Recognition of a Reinekea c-type cytochrome by an antibody Fv

A loop tyrosine stood out in the modelled site on the target, a c-type cytochrome from Reinekea sp., because both chains of the starting antibody Fv closed around it. All structures and outcomes described here were computed, and none was checked by experiment.

Target: MKFLKFCSVLLTLSWLSLANGAMADNNGEVLYNQYCSVCHGVIGQGDDRWPGLNDTGDMTAPPHNEKGHTWRHSSDDLVKMTLMGYRDPYNATEILTMPAYEGLLTEHQVLSIIEHIKSWWTPDQIENQRKLNQ

Starting Fv: VH: EVKLVESGGDLVKPGGSLKLSCAASGFTFSKYLMSWVRQTPDKRLEWVATINQNGAKTYYPDSVKGRFTISRDNAKNTLYLQMSSLKSEDTAMYYCARDLYGPGPNYKYWGQGTTVTVSS VL: DIELTQSPSSLTVTAGEKVTMSCKSSQSLSMNPFGFVLLTWYQQKPGQPPKLLIYWLDERESGVPDRFTGSGSGRDFTLTISSVQAEDLAVYYCQNQEDTTITFGAGTKLELK

The predicted pose of the binder on its target:
């Protein structure tokens, strides 16, 4: 079965299984794998075609690991971008390029995901991001 | 292998109209944003217009908005620029350009340009 | 709209010298949601269209020699040529995109003695 806007559809059944596990709700690795890895890869490698286009001419999901640029954003900016989502202004379909997670993930949960993502970064990249957070 | 060939540049009088074409080959034309960029006689580069993949979104700077229309025919692999109410400051070499990877203005591929001269 | 001010407007150097040229924006440049600062450098030799050198602030395009380096942050950006070669005679332009608006600097002309 092909995923239509794959990142936004997988959420409903997973929440029913996790409703009783408060500790799992804040585990960054678990949350990353549940909400992020289908687009960005289990080890944050992104789409194989990145920085190229997918078959419909949309931007492919970038890496979150050391080969991408996620470490160039502050944690506050990453939280904002994750909760609000993003639509490429050139996109003709009005569908979000990056899904919005407001109402699905809390700020604290997104911060936990970011901590998991940071486990892939080099020391210099971690230092760069730490400076942006000051 | 990517090839962009502009045509239709001419000498026109102020207030006149002109339509430029850009023939594209060597890539799947309908998957890419396309832009027109011009270079004036003083060698300044000016962005003129951008069109998205299916032609539904077009963008212009204030200097040409309302006078220029970018369009594309994906079946013919051709980009167009319809210019009207031409002014002397529209005198330039007009380039057709495509981005390196997709959305964003990292213009890797340029044509050789076509010259528009607006003169009384 | 963002204005890009390049300086100097021209410079003359001896082959082998280190060259630094500036592109200054009227506002801090936004990083897009994918982590790119959309600051781009082009080289244009006489009679040719512009050639892409550096994109996303500091990424060198394929085939561009490693003597070319892009850097900067905020409003202040530089193109550095660590050891100028005779074939580097050109005009160098910076470019930015903010939202859907695309802006070029006026260029820096590099001449060799």
């Amino acid at each position: 079965m092909k995923f239509l806007k794959f990142c936004s559809v997988l959420l409903t059944l997973s929440w029913l299984s996790l409703a009783n596990g408060a500790m799992a709700d804040n585990n960054g690795e678990v949350l990353y794998n549940q909400y992020c890895s289908v687009c960005h890869g289990v080890i944050g490698q992104g789409d194989d075609r990145w920085p190229g286009l997918n078959d419909t001419g949309d931007m492919t999901a970038p890496p979150h690991n050391e080969k991408g640029h996620t470490w160039r954003h502050s944690s506050d900016d990453l939280v904002k971008m994750t909760l609000m989502g993003y639509r490429d202004p050139y996109n003709a379909t009005e569908i979000l390029t990056m899904p919005a997670y407001e109402g699905l993930l809390t700020e604290h949960q997104v911060l936990s995901i970011i901590e998991h993502i940071k486990s892939w970064w080099t020391p210099d990249q971690i230092e760069n991001q730490r400076k942006l957070n000051q | 292998e990517v090839k962009l060939v502009e045509s239709g540049g001419d000498l026109v009088k102020p207030g006149g109209s002109l339509k430029l074409s850009c023939a594209a080959s060597g890539f799947t034309f309908s998957k890419y944003l396309m832009s027109w960029v011009r270079q004036t006689p003083d060698k300044r580069l000016e962005w003129v217009a951008t069109i998205n993949q299916n032609g539904a979104k077009t963008y212009y700077p204030d200097s040409v908005k309302g006078r220029f229309t970018i369009s594309r025919d994906n079946a013919k692999n051709t980009l167009y620029l319809q210019m009207s109410s031409l002014k002397s400051e529209d005198t330039a070499m007009y380039y057709c350009a495509r981005d390196l990877y997709g959305p964003g203005p990292n213009y890797k591929y340029w044509g050789q340009g076509t010259t528009v001269t607006v003169s009384s | 709209d963002i204005e890009l001010t390049q300086s100097p407007s021209s410079l003359t150097v001896t082959a082998g010298e280190k060259v630094t040229m500036s592109c200054k924006s009227s506002q801090s440049l936004s990083m897009n949601p994918f982590g790119f600062v959309l600051l781009t450098w082009y080289q244009q030799k006489p009679g040719q269209p512009p050639k892409l050198l550096i994109y996303w602030l500091d990424e060198r395009e394929s085939g561009v020699p490693d003597r070319f380096t892009g850097s900067g942050s905020g409003r202040d950006f530089t193109l550095t040529i660590s050891s100028v070669q005779a074939e580097d005679l050109a005009v160098y332009y910076c470019q930015n995109q903010e939202d859907t608006t695309i802006t070029f600097g006026a260029g820096t002309k590099l001449e060799l003695k």

Binder residues are marked HC (heavy chain) or LC (light chain) and numbered sequentially along each chain; unmarked residues are the target's. The tyrosine, Tyr90, lay against HC Leu33, HC Thr50, HC Asn52, HC Tyr59 and LC Thr100, while CDR-L1 reached the helical residues Arg72 and His73. Each step changed the best design so far, called the incumbent.

Where HC Q53N and LC E59Y were made, predicted affinity slipped. HC Gln53 had hydrogen-bonded to the Gly57 backbone, and LC Glu59 had grazed His69. The shorter asparagine may have fallen short of Gly57, but the variant could not be placed reliably.

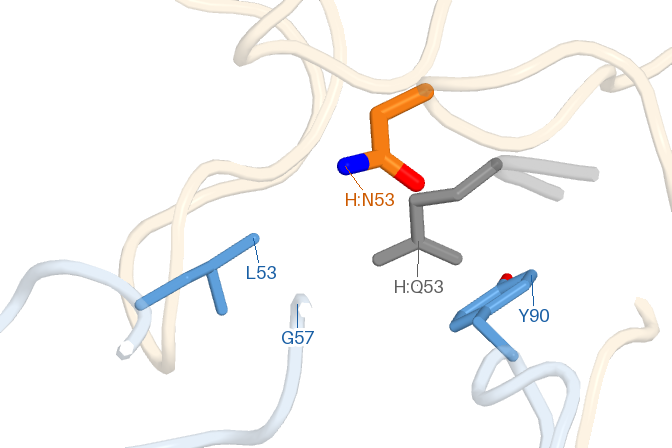
HC Q53N near Leu53, Gly57 and Tyr90, with the old side chain gray, the new one orange and target residues blue. These views use one predicted model apiece and draw its polar contacts as dashes; some don't hold up in repeat predictions, and the text doesn't count them.

HC N54S, HC Y101S and LC T100R sent modelled binding far below the incumbent's. No dependable pose emerged. Serine gave up the CDR-H3 ring that had covered Pro51 and Gly52, and arginine brought bulk and charge where threonine had fitted against Pro89 and Tyr90. Either could have been costly; HC Asn54 had only brushed Ala92.

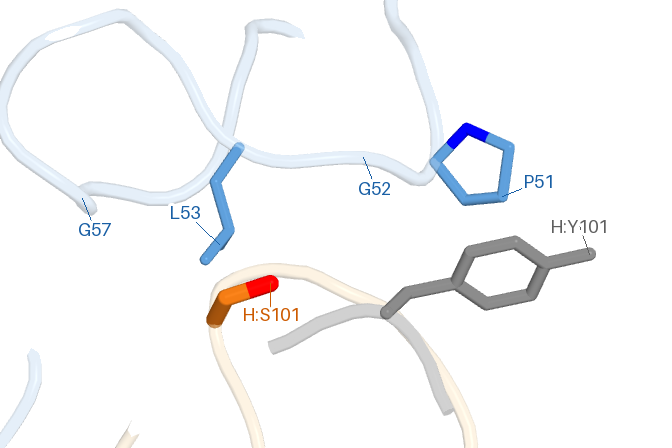
HC Y101S, laid onto the earlier pose, near Pro51 and Gly52.

The HC P103K variant was likely to bind about as well as the incumbent. Lysine kept proline's contact with Met59 and added Pro51 and Leu53. Meanwhile HC Tyr101 left Pro51 and Gly52 for Tyr86 and Tyr90, and LC Trp56 lost Pro51. The exchanges apparently cancelled, and proline stayed.

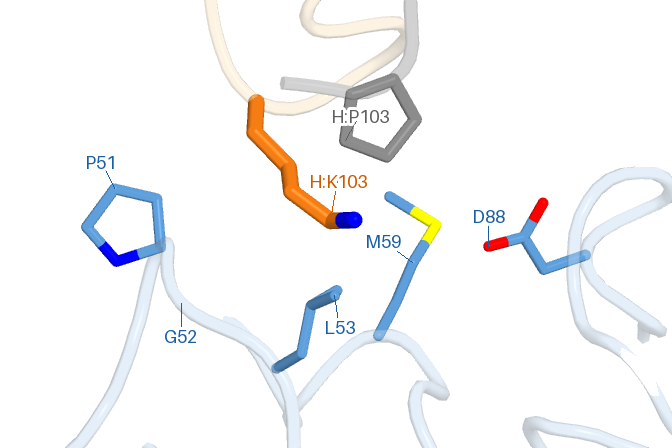
HC P103K near Pro51, Leu53 and Met59, with the old binder laid onto the new pose.

With LC F34Y, predicted affinity climbed. The CDR-L1 phenylalanine had rested against Met59, Pro62 and Tyr86. Tyrosine kept Met59 and Tyr86 and hydrogen-bonded to Asp88, suggesting that its hydroxyl supplied a partner for a carboxylate at the edge of a nonpolar patch. This variant became the incumbent.

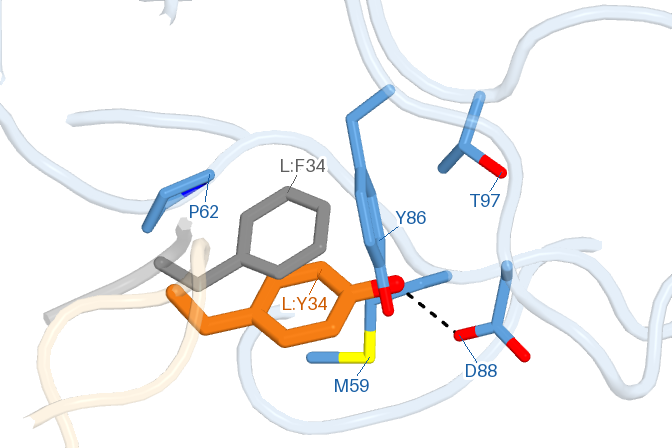
LC F34Y among Met59, Pro62, Tyr86 and Asp88.

HC L33N, HC N54L and LC Y34P brought computed binding sharply down. The pose was uncertain, but proline could offer neither the aromatic ring nor the bond to Asp88, and asparagine put a polar amide where HC Leu33 had met Tyr90. Their effects could not be separated from that of the change beside Ala92.

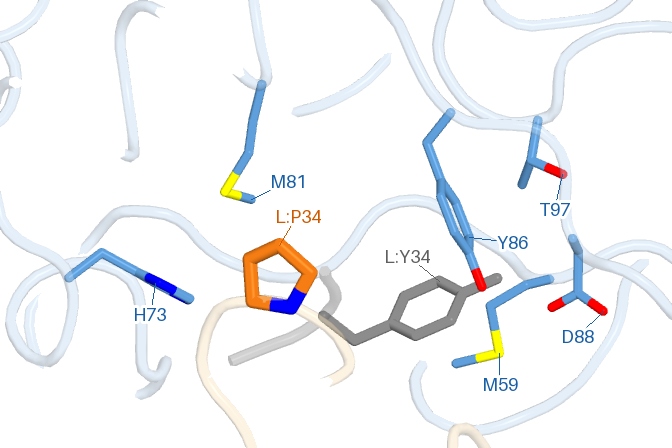
LC Y34P, laid onto the earlier pose, near Met59, Tyr86 and Asp88.

The variant with HC K31W, HC K57S and LC P33S was expected to bind far less avidly than the incumbent. The serines replaced a lysine salt-bridged to Glu94 and a proline seated on Tyr86, while tryptophan added bulk near Leu53. Without a trustworthy pose, the cause remained open.

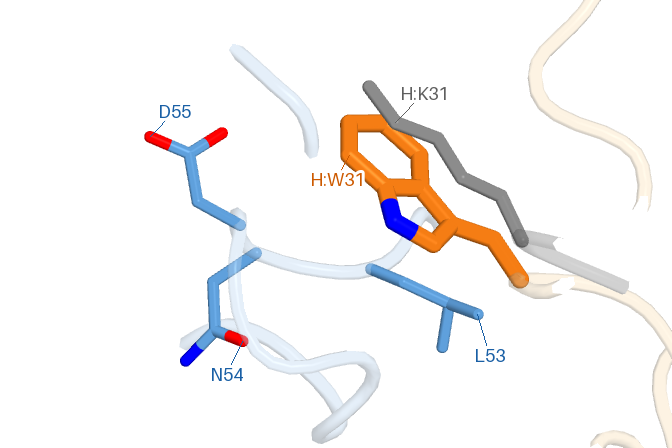
HC K31W near Leu53, Asn54 and Asp55.

Where LC M31E and LC Q97W were made, predicted affinity fell steeply. Methionine had lain along Arg72 and His73, and glutamine had hydrogen-bonded to Tyr90. Any attraction between glutamate and Arg72 was apparently insufficient, and tryptophan may have crowded Tyr90, though the model settled on no clear arrangement.

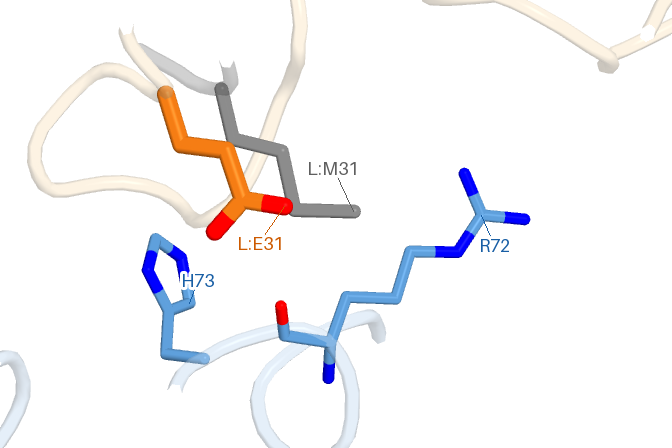
LC M31E beside Arg72 and His73.

HC N52Y, LC N32L and LC D99T left modelled binding far below the incumbent's. HC Asn52 had touched Tyr90 and bonded to its backbone, whereas the LC residues had merely skirted His73 and Pro89. A large ring may have fitted poorly in the amide's place, but no reliable pose was available to show it.

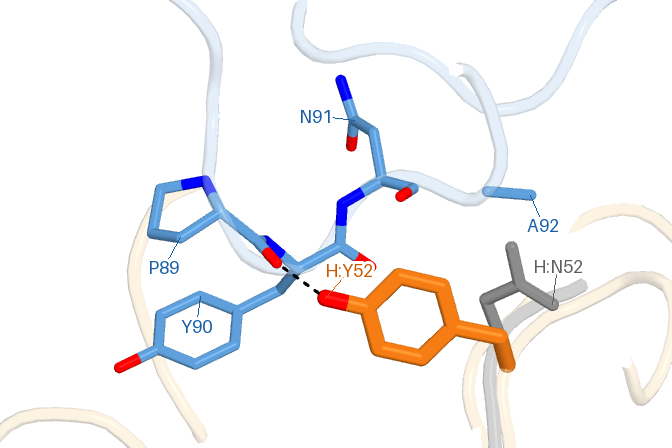
HC N52Y beside the loop from Pro89 to Ala92.

The variant with HC N52I, HC Y59W and LC Y34N was predicted to bind less avidly than the incumbent. The HC changes kept nonpolar contact with the Tyr90 loop but surrendered hydrogen bonds to the Tyr90 and Pro89 backbone. In a shifted pose, LC Asn34 engaged Trp50 and His69 instead of Met59, Tyr86 and Asp88. The new contacts seemed a poor exchange.

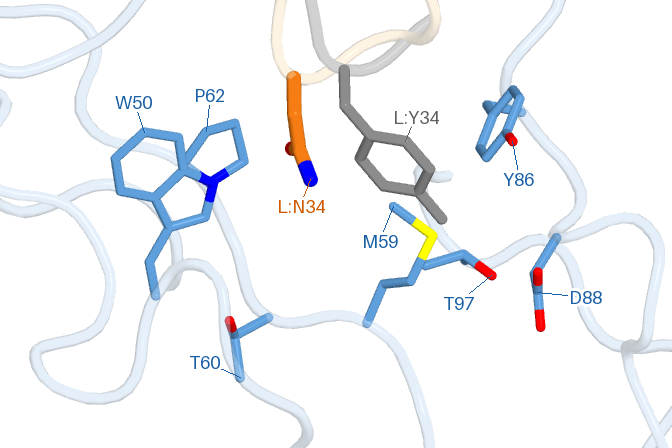
LC Y34N among Trp50, Met59, Tyr86 and Asp88.

With HC K31S, HC N106D and LC M31L, computed affinity rose. Leucine lay against Arg72 and His73 as methionine had, and nearby LC Gly35 gained a backbone hydrogen bond to Arg72. HC Ser31 still only grazed Leu53, and HC position 106 had no lasting contact before or after. Leucine may have seated CDR-L1 better, but its effect was not isolated. All three changes were carried forward.

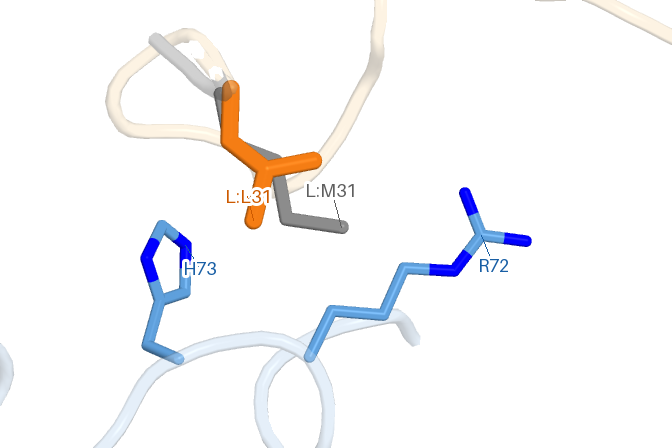
LC M31L beside Arg72 and His73.

HC P103L and LC L31N lowered predicted binding relative to the new incumbent. HC Leu103 still met Met59, but LC Asn31 lost hold of Arg72 and His73. The pose shifted, and HC Lys57 parted from Glu94. A short polar side chain may have been unable to cover the surface that leucine had.

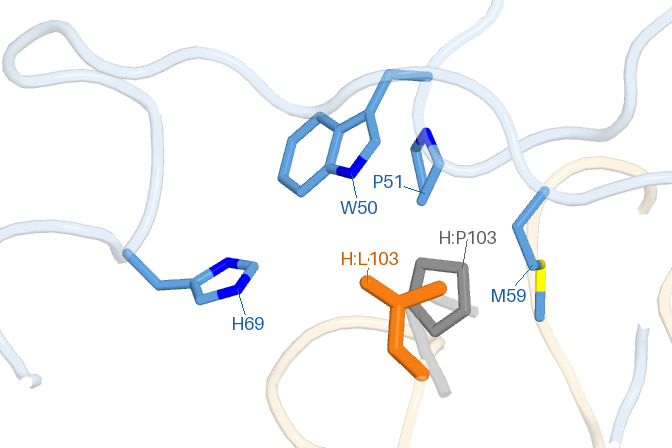
HC P103L near Trp50, Pro51 and Met59.

The variant with HC N54G and LC P33N was expected to bind less avidly than the incumbent. Glycine lost a glancing contact with Ala92, while LC Asn33 kept Tyr86 and added Met81. The contacts did not explain the decline, although adding glycine and removing proline can both loosen loops.

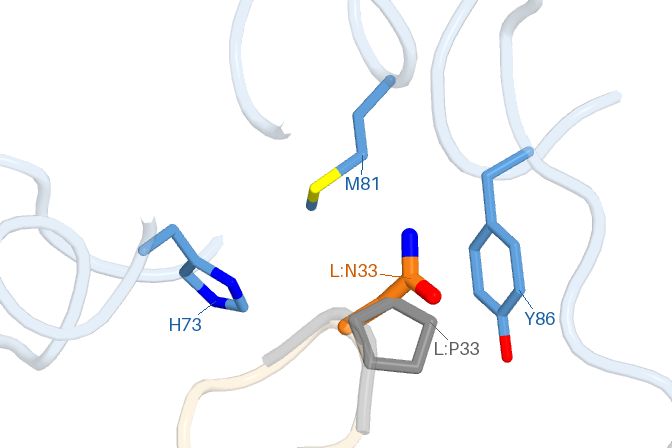
LC P33N near His73, Met81 and Tyr86.

Where LC P33L alone was made, predicted affinity dropped sharply. Leucine retained Tyr86 and reached Thr97, but LC Gly35 lost its backbone bond to Arg72. Proline's value therefore probably lay in shaping CDR-L1, a reading consistent with the earlier serine and asparagine variants.

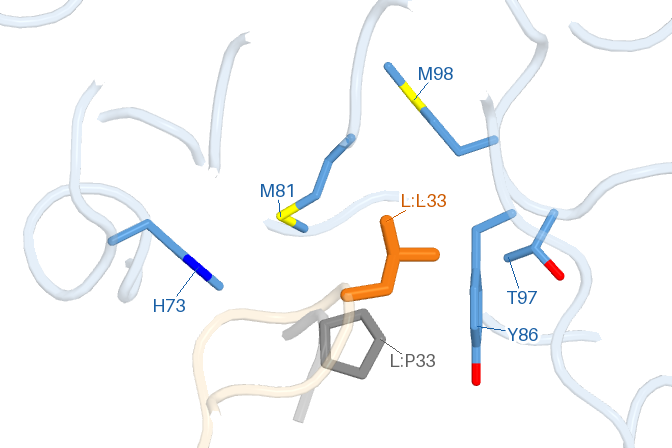
LC P33L near Tyr86 and Thr97.

HC N52R, LC L31V and LC T100V put computed binding far below the incumbent's. Arginine kept the bond to the Tyr90 backbone, added bonds to Gly57 and Asn91, and formed a salt bridge with Asp88. Yet the pose moved: LC Val31 left Arg72 and His73, HC Lys57 lost Glu94, and Pro89 lost both its contact with LC position 100 and its bond to HC Tyr59. Gains at one residue apparently could not repay losses across the interface.

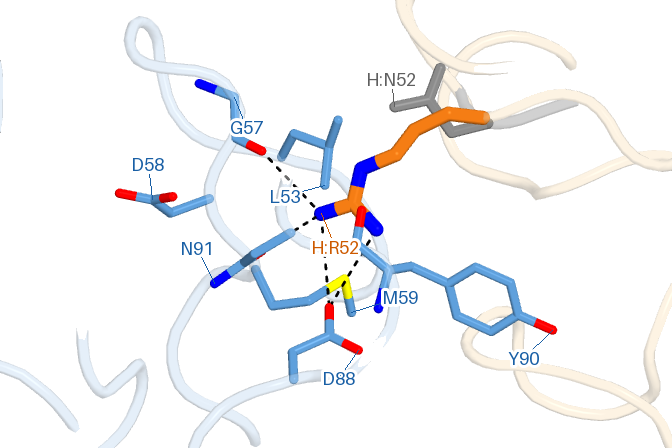
HC N52R near Gly57, Asp88, Tyr90 and Asn91, with the old binder laid onto the new pose.

The variant with LC N32K and LC G35F was predicted to bind less avidly than the incumbent. Lysine found no steady partner where asparagine had brushed His73. Phenylalanine reached Met81 and kept glycine's backbone bond to His73, but lost the one to Arg72. The pose shifted and LC Leu31 also left Arg72, which instead paired with LC Asp58. The added bulk may have displaced CDR-L1.

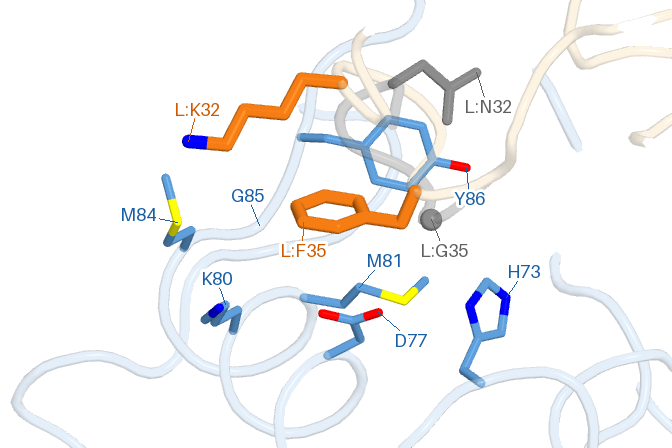
LC G35F and LC N32K near His73 and Met81, with the old binder laid onto the new pose.

With LC F36I and LC Q97D, predicted affinity climbed. Isoleucine only skimmed Trp50 and His69, where phenylalanine had pressed against them, and aspartate preserved the hydrogen bond to Tyr90. Elsewhere LC Asn32 gained a backbone bond to His73, LC Pro33 met Met81, and LC Tyr34 reached Pro62. The smaller side chain may have let CDR-L1 settle, or the carboxylate may have been a better acceptor for Tyr90. Both changes entered the incumbent.

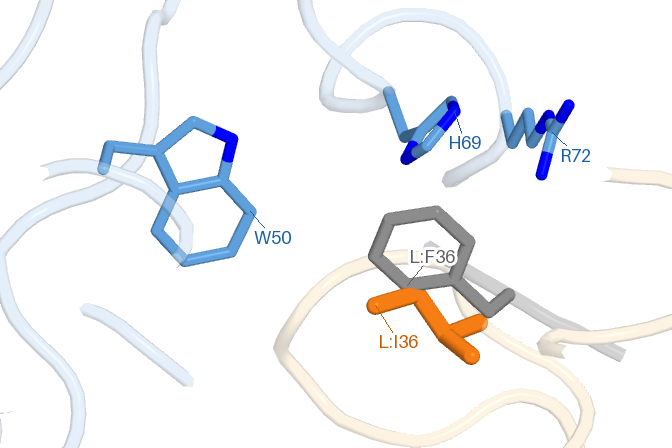
LC F36I near Trp50, His69 and Arg72.

LC Y34H took modelled binding far below the incumbent's. Histidine remained against Trp50, Met59 and Pro62 but lost Tyr86 and the hydrogen bond to Asp88. Its smaller ring was probably too short to span the patch as tyrosine had.

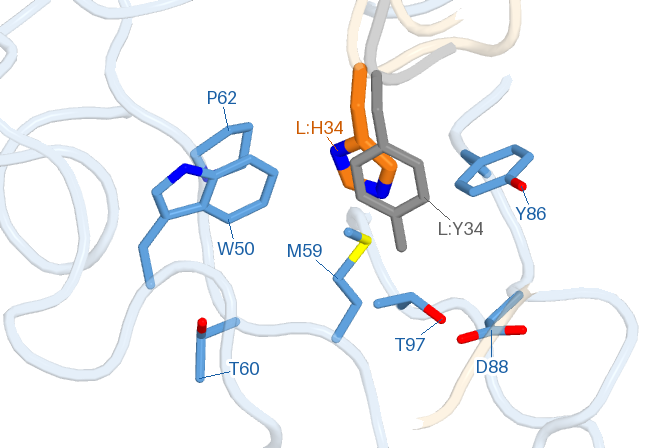
LC Y34H among Trp50, Met59, Pro62, Tyr86 and Asp88.

The best design thus carried HC K31S and N106D together with LC M31L, F34Y, F36I and Q97D. It was predicted to bind far better than the starting Fv, with moderate confidence in the modelled interface.

Final Fv: VH: EVKLVESGGDLVKPGGSLKLSCAASGFTFSSYLMSWVRQTPDKRLEWVATINQNGAKTYYPDSVKGRFTISRDNAKNTLYLQMSSLKSEDTAMYYCARDLYGPGPDYKYWGQGTTVTVSS VL: DIELTQSPSSLTVTAGEKVTMSCKSSQSLSLNPYGIVLLTWYQQKPGQPPKLLIYWLDERESGVPDRFTGSGSGRDFTLTISSVQAEDLAVYYCQNDEDTTITFGAGTKLELK

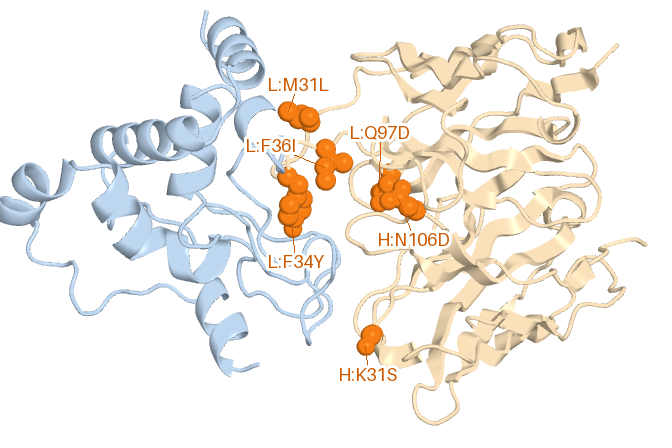
The final complex, with the target pale blue, the binder pale orange and side chains that differ from the start as orange spheres.

The predictions favored a binder that held the Tyr90 loop and the Arg72 and His73 surface together. Their clearest preferences, each isolated by a single change, lay in CDR-L1: tyrosine at LC 34, to cover Met59 and Tyr86 while bonding to Asp88, and proline at LC 33, probably for loop shape. Combined changes pointed less firmly to leucine at LC 31 against Arg72 and His73, glycine at LC 35 for close backbone bonding, and isoleucine at LC 36.

Around Tyr90, the favored design kept nonpolar contact from HC Leu33 and HC Tyr59, compact residues at HC 50, HC 52 and LC 100, and a hydrogen-bond acceptor at LC 97. HC Gln53 at Gly57, HC Lys57 at Glu94 and HC Tyr101 at Pro51 held the flanks. The predictions went against shortening LC Tyr34, replacing LC Pro33, and combinations that put bulky residues beside Tyr90 or gained new contacts at the price of shifting the pose.